The target, a RidA family protein, offers this binder a surface made mostly of a long N-terminal loop, together with a short stretch of strand and the end of a helix. The binder is a 92-residue minibinder that lays its first and third helices against this patch.

Target sequence: MSKLRKKNNPIPQGKYVPASRSENIIYTAGMTPRKNGVLIQSGKISVAQPVCAYKEAVRQAADNALTAARNLLAEQEQLVKIISLTVYVNAEETFEEHSSLADFASEYLYDELGNIGIGSRTAIGVASLPGNSPVEIQLVAAISTEGKD

Starting binder: SAELEFQLHLRAMQEIQEIHKEVLEEMKKAGAKKHAKEMQKLLDKGQKVLDKMAALKGKTSAKDEKRKLDLQFEFVDIYRDAEKEKFAFAKQ

This is the structural model for those sequences.
């Protein structure tokens, strides 16, 4: 089919929607790296592991956020900018590579969207995340009607 | 608008329901009768919720808006249970 149906929304883990929109801005819920309802990786990020050990979890969380945003696009709308990307990092106290982890999400968004996938970013540590998830990602995106300049 | 967002969420939930119908057919072909019976029950519950949501299209009273949210949360519970059943079947 020429209709390229997107992936199913991540399963909300509470009383919220995966994404919401006001005017031409979409805000996603915070997304953990769940696939088919299950975290693909859990536990605090350890300083004893190379940062790349967490690459797939970070990319899955970013994918879940992007999926939620894409599912809120009407037929002639498209994402035109990832305005803001927030990466929450559940790591051991001495971990300091938050930006390197967040780069996996930025790279994923660039792979998917090109230049519009890169915007402002926050990468910060937190004391804990639901389900002992290693990361949680939220994004804010601008949309526009297809074909408008 | 709130109505456009509601209808987009409904569309996404209808797509989930279609995926779970495919899973049910896989369970039937595999002879997984217990899993298929449970999945069928969840699909029936889910369809009733989706039908109620569809009947609220265009209704904008505060009571209608609350019902839209409550039904969305109800479908999420059914979705979660269906995903658990799918996962249990895949482990066999």
């Amino acid at each position: 089919m020429s209709k390229l149906r997107k992936k199913n929304n991540p399963i909300p883990q509470g009383k919220y929607v995966p994404a919401s929109r006001s005017e031409n801005i979409i805000y996603t819920a915070g997304m953990t790296p769940r696939k088919n309802g299950v975290l693909i990786q859990s536990g605090k990020i350890s300083v004893a592991q190379p940062v790349c050990a967490y690459k797939e979890a970070v990319r899955q969380a970013a994918d879940n956020a992007l999926t939620a945003a894409r599912n809120l696009l009407a037929e002639q709308e498209q994402l035109v900018k990832i305005i803001s990307l927030t990466v929450y990092v559940n790591a051991e106290e001495t971990f300091e590579e938050h930006s390197s982890l967040a780069d996996f999400a930025s790279e994923y968004l660039y792979d998917e969207l090109g230049n519009i996938g890169i915007g402002s970013r926050t990468a910060i540590g937190v004391a804990s995340l639901p389900g002992n998830s290693p990361v949680e990602i939220q994004l804010v995106a601008a949309i526009s009607t297809e074909g408008k300049d | 608008s709130a109505e456009l967002e509601f209808q987009l969420h409904l569309r996404a939930m209808q797509e989930i329901q279609e995926i779970h119908k495919e899973v049910l057919e896989e369970m039937k072909k595999a002879g997984a009768k217990k899993h298929a019976k449970e999945m069928q029950k969840l699909l029936d519950k889910g369809q009733k919720v989706l039908d109620k949501m569809a009947a609220l299209k265009g209704k904008t009273s505060a009571k209608d808006e609350k019902r839209k949210l409550d039904l969305q949360f109800e479908f999420v519970d059914i979705y979660r249970d269906a995903e658990k059943e799918k996962f249990a079947f895949a482990k066999q």

All structures and binding outcomes here are computational estimates, and none has been measured. Each variant is built on and compared with the baseline, the best design so far, and every swap is in the binder.

## Variant 1: I16Y

Problem: Is any binding penalty predicted from I16Y, in helix 1?

Solution: Yes, a penalty. Binder Ile16 rests against target Asn8, whereas the tyrosine variant cannot be placed reliably. The ring may be too bulky, but no contacts are available to confirm this.

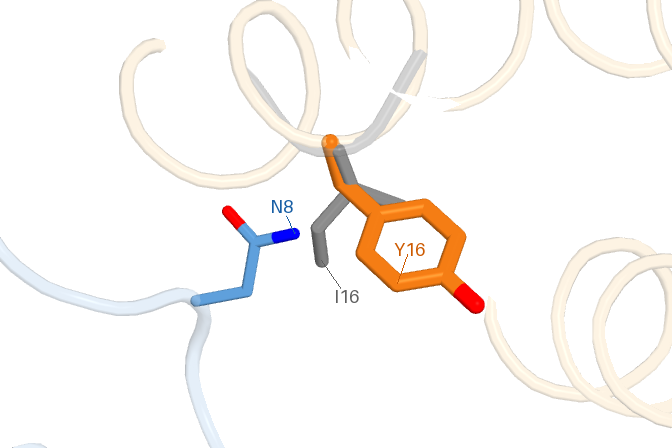
I16Y laid onto the earlier design's pose near target Asn8, with the old side chain gray, the new one orange and target residues blue. Only one of the repeated predictions is pictured each time, with dashes for its possible hydrogen bonds; some don't hold up in repeat predictions, and the text doesn't count them.

## Variant 2: F73Y

Problem: Would F73Y, in helix 3, be expected to bind less well than the baseline?

Solution: Yes, less well. Binder Phe73 lies against target Lys15 and Tyr16, and with tyrosine the binder's placement becomes uncertain. The only addition is a hydroxyl, which may be costly to bury here.

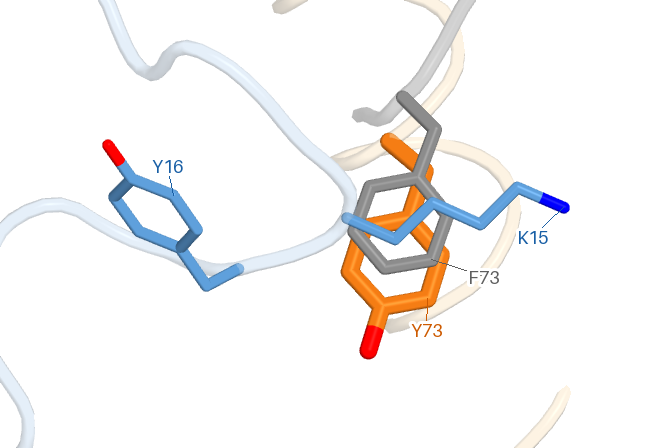
F73Y beside target Lys15 and Tyr16.

## Variant 3: I19E

Problem: Does I19E, in helix 1, cost the binder predicted affinity?

Solution: No, predicted affinity rises. Binder Ile19 only grazes target Asn8, while glutamate hydrogen-bonds to it, suggesting that this polar stretch of loop prefers a polar partner. I19E joins the baseline.

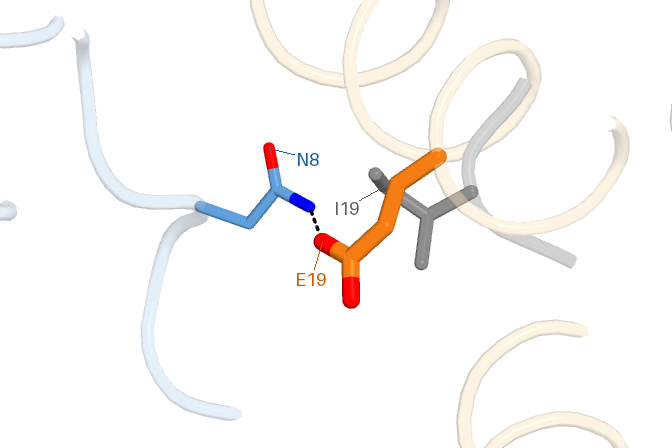
I19E beside target Asn8.

## Variant 4: V76Y and K86E

Problem: With V76Y and K86E, both in helix 3, does the modelled binder hold on more tightly?

Solution: Seemingly yes, and by a lot. Binder Val76 meets only target Pro12, while tyrosine spreads over Ile11, Pro12 and Pro18; aromatic rings often sit well against proline. Binder Lys86 has no lasting partner, but glutamate forms a salt bridge with target Arg5.

The binder also shifts. Its Glu15 gains a salt bridge to target Lys7 and a hydrogen bond to Asn9, while its Glu5 loses a hydrogen bond to target Ser20. Neither swap can be credited alone, and both are kept.

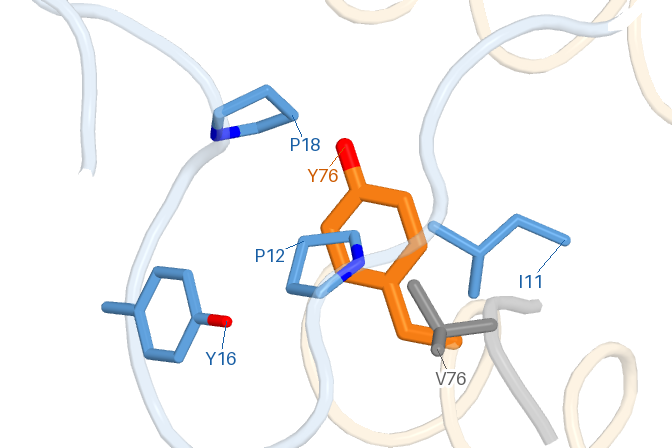
V76Y among target Ile11, Pro12, Tyr16 and Pro18.

## Variant 5: H20F

Problem: Is the computed interaction likely to be reinforced by H20F, in helix 1?

Solution: Yes, likely reinforced. Binder His20 just brushes target Arg5 and Ile11, whereas phenylalanine settles against both. Its nonpolar ring probably better suits the isoleucine and the arginine's carbon chain. H20F is carried forward.

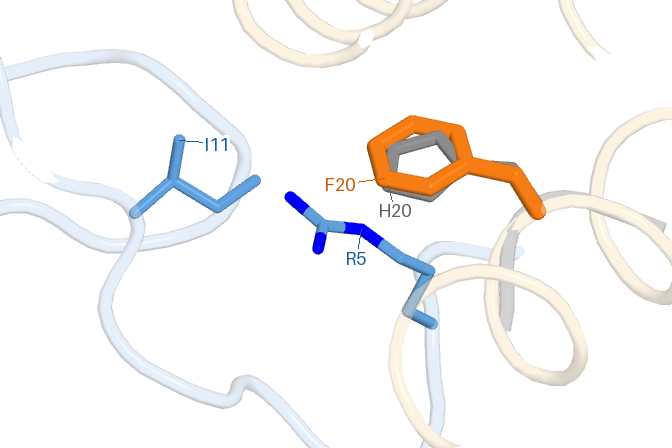
H20F beside target Arg5 and Ile11.

## Variant 6: Y79M

Problem: Any predicted binding penalty from Y79M, in helix 3?

Solution: None, and no bonus either. Methionine makes fuller contact with target Ile11 than binder Tyr79 does, but binder Tyr76 loses its contact with that residue. The changes may cancel, and the baseline stands.

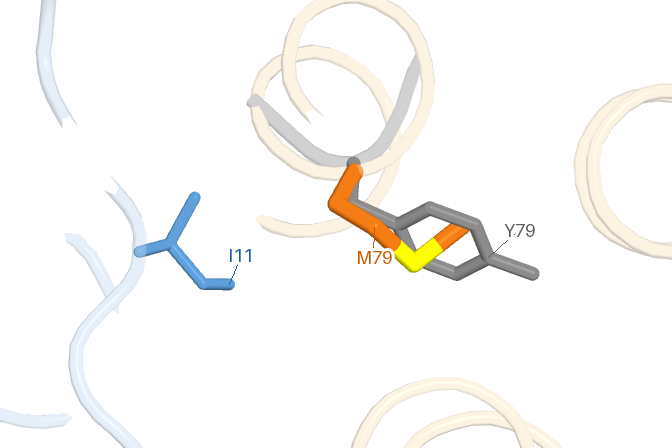
Y79M beside target Ile11.

## Variant 7: E83W

Problem: Would E83W, in helix 3, be predicted to bind less well than the baseline?

Solution: Yes, far less well. Binder Glu83 forms salt bridges with target Arg5 and Arg34. Tryptophan lies against target Ile11, Arg34, Asn36 and Gly37, but this broader packing apparently cannot replace the charge pairing.

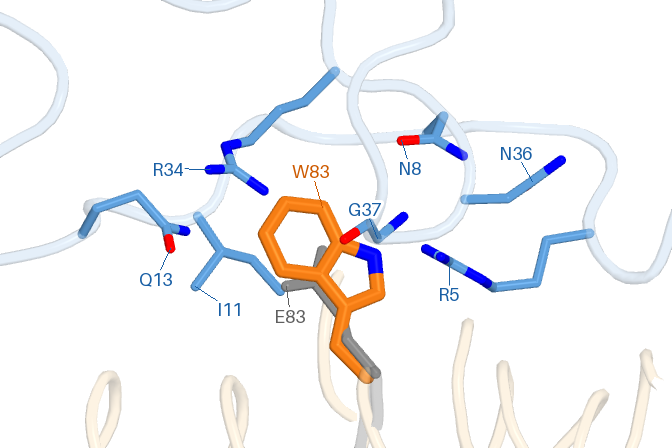
E83W among target Arg5, Ile11, Arg34, Asn36 and Gly37.

## Variant 8: L8R and H9R

Problem: Does the variant with L8R and H9R, in helix 1, lose computed affinity?

Solution: Yes, a great deal. Binder Arg8 keeps the leucine's contacts with target Leu72 and Leu73 and adds Ala74. Binder Arg9 keeps the histidine's contact with target Val17 and hydrogen bond to the Ala19 backbone, but loses Leu72. Charges probably suit this nonpolar patch poorly, though the blame cannot be divided between the swaps.

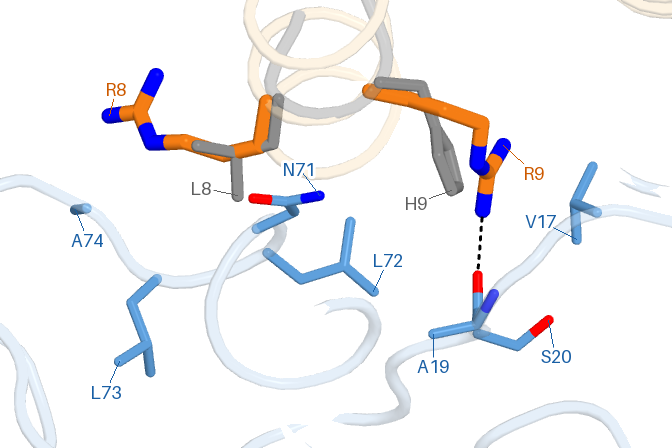
L8R and H9R near target Val17, Ala19, Leu72, Leu73 and Ala74.

## Variant 9: E26Q

Problem: Does E26Q, in helix 1, tighten the binder's predicted hold?

Solution: Seemingly not; its grip stays similar. Binder Glu26 hardly reaches target Lys3, while glutamine leans on it and hydrogen-bonds to the backbone of target Lys3 and Leu4. Bonds to a possibly flexible chain end may be worth little. Glu26 stays.

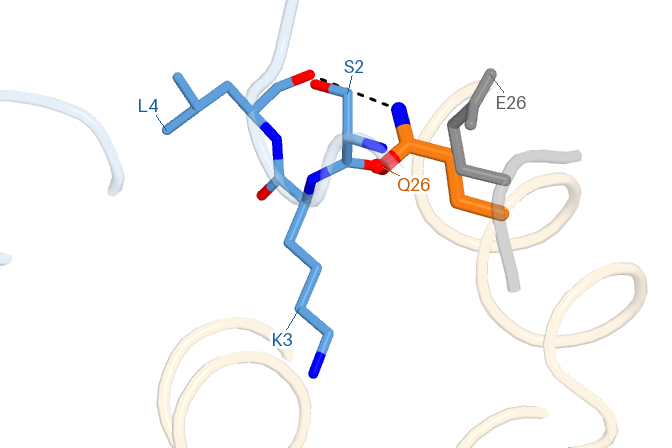
E26Q beside target Ser2, Lys3 and Leu4.

## Variant 10: R80Q

Problem: Is R80Q, in helix 3, likely to reinforce the modelled interaction?

Solution: No, it is likely left as is. Both side chains hydrogen-bond to the backbone of target Pro12 and rest on Gln13, so the charge appears dispensable. The baseline keeps Arg80.

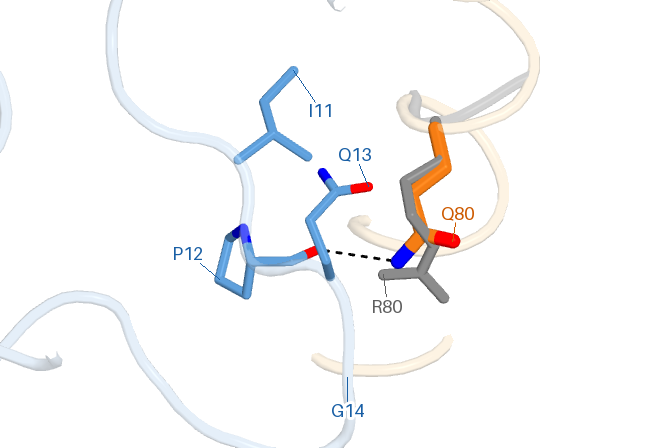
R80Q beside target Pro12 and Gln13.

## Variant 11: L4A and E83G

Problem: Any computed binding penalty from L4A in helix 1 with E83G in helix 3?

Solution: Yes, a large one. Alanine gives up binder Leu4's faint contacts with target Arg21 and Ala74. Glycine forfeits the salt bridges to target Arg5 and Arg34, and binder Glu19 loses its own bridge to Arg5. Lost charge pairing would fit E83W, but these swaps are not tested separately.

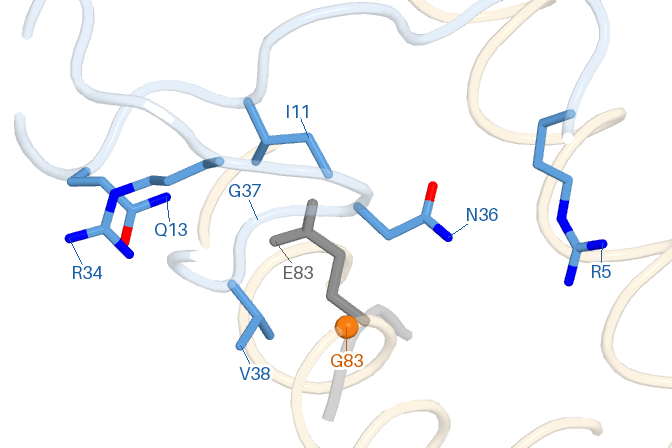
E83G among target Arg5, Arg34, Asn36 and Val38.

## Variant 12: A12G and L69A

Problem: Would a variant with A12G in helix 1 and L69A in helix 3 be expected to bind less well?

Solution: No, about as well. Binder Ala12's contact with target Asn71 disappears, as does binder Leu69's light touch on target Val17. Gains elsewhere, including a hydrogen bond from binder Glu83 to target Gln13, may compensate. Neither swap is kept.

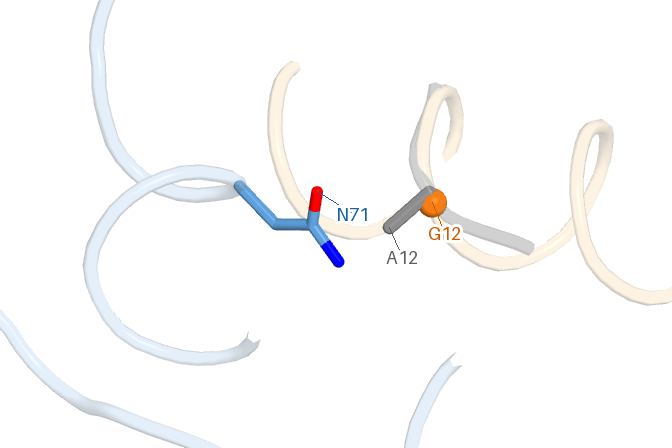
A12G beside target Asn71.

## Variant 13: H9I

Problem: Does the H9I variant, altered in helix 1, lose predicted affinity?

Solution: Yes, much is lost. Binder His9 nestles against target Val17 and Leu72 and hydrogen-bonds to the Ala19 backbone. Isoleucine's side chain cannot make that bond and only skims Leu72, so nonpolar character alone seems insufficient.

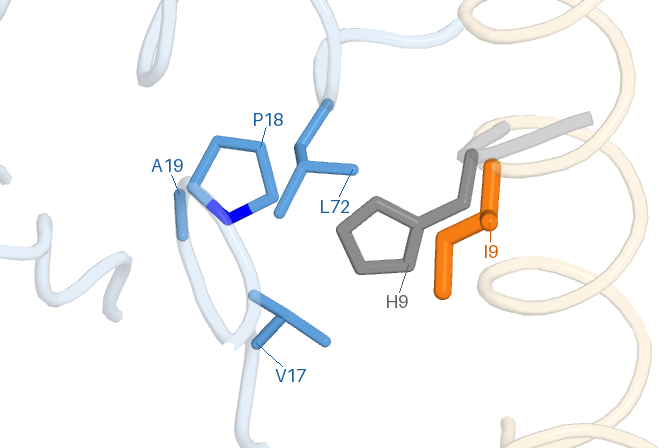
H9I among target Val17, Pro18, Ala19 and Leu72.

## Variant 14: E83K

Problem: Does the modelled binder hold on more tightly with E83K, in helix 3?

Solution: Seemingly not; its grip loosens sharply. Lysine retains glutamate's contacts with target Ile11 and Gly37 but loses the salt bridges to Arg5 and Arg34, which probably repel its positive charge.

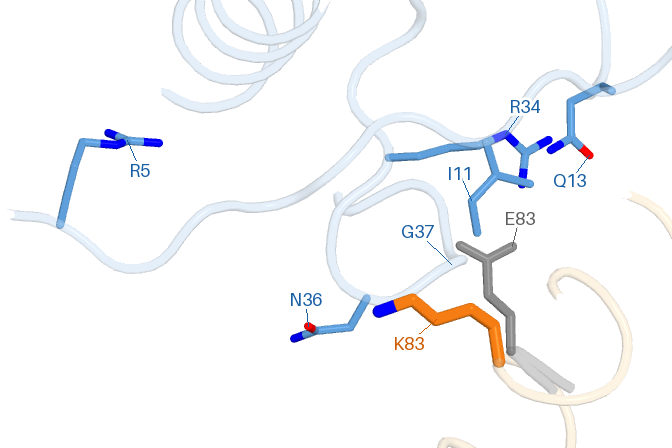
E83K among target Arg5, Ile11, Arg34 and Gly37.

## Variant 15: L8A

Problem: Is the predicted interaction likely to be reinforced by L8A, in helix 1?

Solution: No, likely undermined. Binder Leu8 spans target Leu72 and Leu73, while alanine reaches only Leu72, presumably burying less nonpolar surface. Binder Arg11 also loses its hydrogen bond to the backbone of target Asn71.

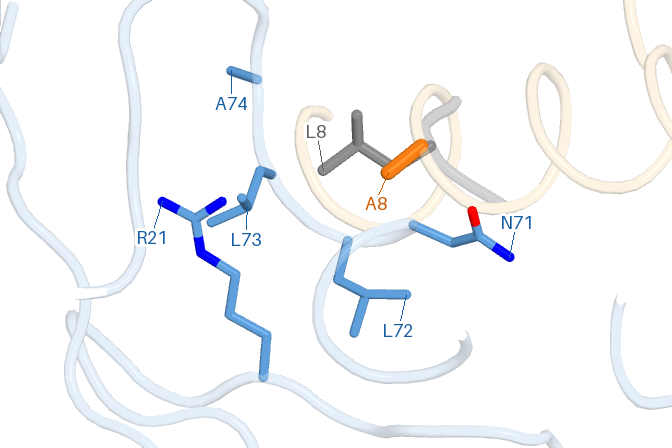
L8A near target Asn71, Leu72 and Leu73.

## Variant 16: I16M

Problem: Any binding penalty expected from I16M, in helix 1?

Solution: Yes, a penalty. Both side chains contact target Asn9 and Ile11, so the direct contacts do not explain it. Methionine may unsettle its neighbors: binder Glu19, Phe20 and Val23 lose contacts with target Asn9, Ile11 and Arg5, respectively.

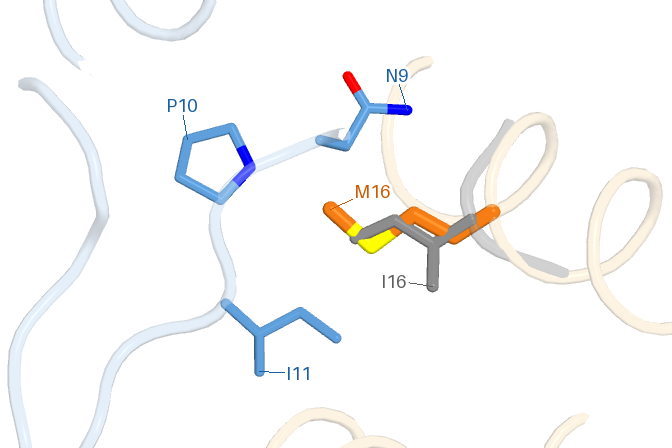
I16M beside target Asn9, Pro10 and Ile11.

## Variant 17: F73Y and Y76V

Problem: Would F73Y with Y76V, in helix 3, be predicted to bind less well than the baseline?

Solution: Yes, less well. Binder position 73 keeps target Lys15 but loses Tyr16, while binder position 76 keeps target Pro12 but loses Ile11 and Pro18. Either loss of packing could contribute.

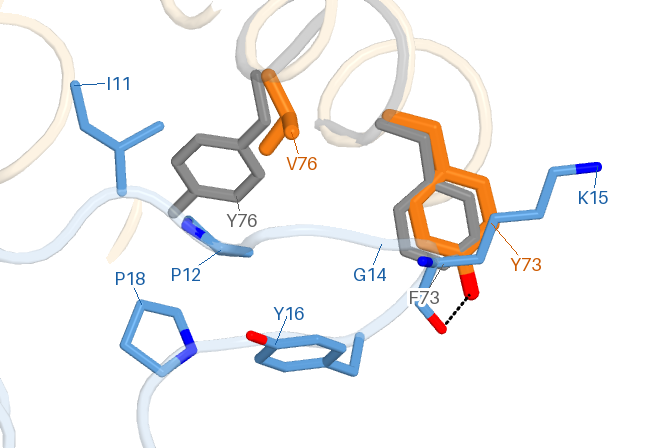
F73Y and Y76V near target Ile11, Pro12, Lys15, Tyr16 and Pro18.

## Variant 18: F87V

Problem: Does F87V, in helix 3, cost the binder computed affinity?

Solution: No, computed affinity rises. Binder Phe87 rests on target Val38, while valine meets both Gly37 and Val38. The smaller side chain may fit this loop more closely. Binder Glu22 also gains a hydrogen bond to the backbone of target Lys6, although binder Tyr76 slips off target Ile11. F87V is kept.

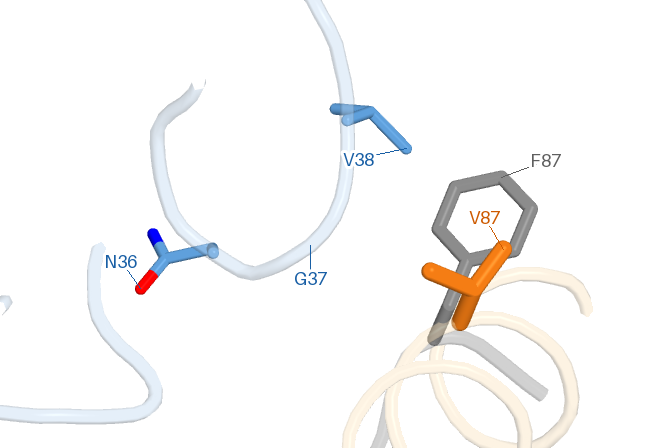
F87V beside target Asn36, Gly37 and Val38.

## What the target wants

The best design carries I19E, H20F, V76Y, K86E and F87V. It is predicted to bind far better than the start, with a confidently modelled interface.

Final binder: SAELEFQLHLRAMQEIQEEFKEVLEEMKKAGAKKHAKEMQKLLDKGQKVLDKMAALKGKTSAKDEKRKLDLQFEFYDIYRDAEKEEVAFAKQ

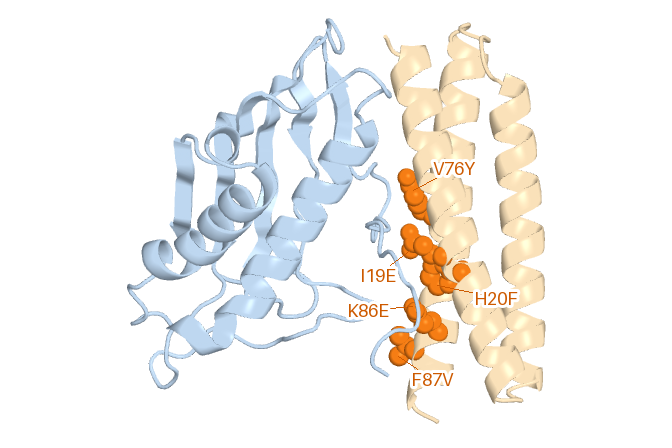
The final complex, with the target pale blue, the binder pale orange and side chains that differ from the start as orange spheres.

The predictions favor acidic side chains facing the target's basic loops. The clearest case is binder Glu83, paired with target Arg5 and Arg34: every variant replacing it fares far worse. Binder Glu19 and Glu86 also pair with target Arg5, and binder Glu15 with target Lys7.

They also favor well-fitted packing: binder Leu8 on target Leu72 and Leu73, binder Ile16 and Phe20 on target Ile11, binder Phe73 on target Lys15 and Tyr16, and a compact binder Val87 by target Gly37 and Val38. Binder Tyr76 covers target Pro12 and Pro18, though it is never tested alone. Binder His9 combines packing with a hydrogen bond to the target backbone.

In the binder, the predictions disfavor arginines at 8 and 9 together, alanine at 8, isoleucine at 9, tyrosine or methionine at 16, and tyrosine at 73. The swaps tried at 12, 26, 69, 79 and 80 change little, so an added contact does not by itself promise stronger predicted binding.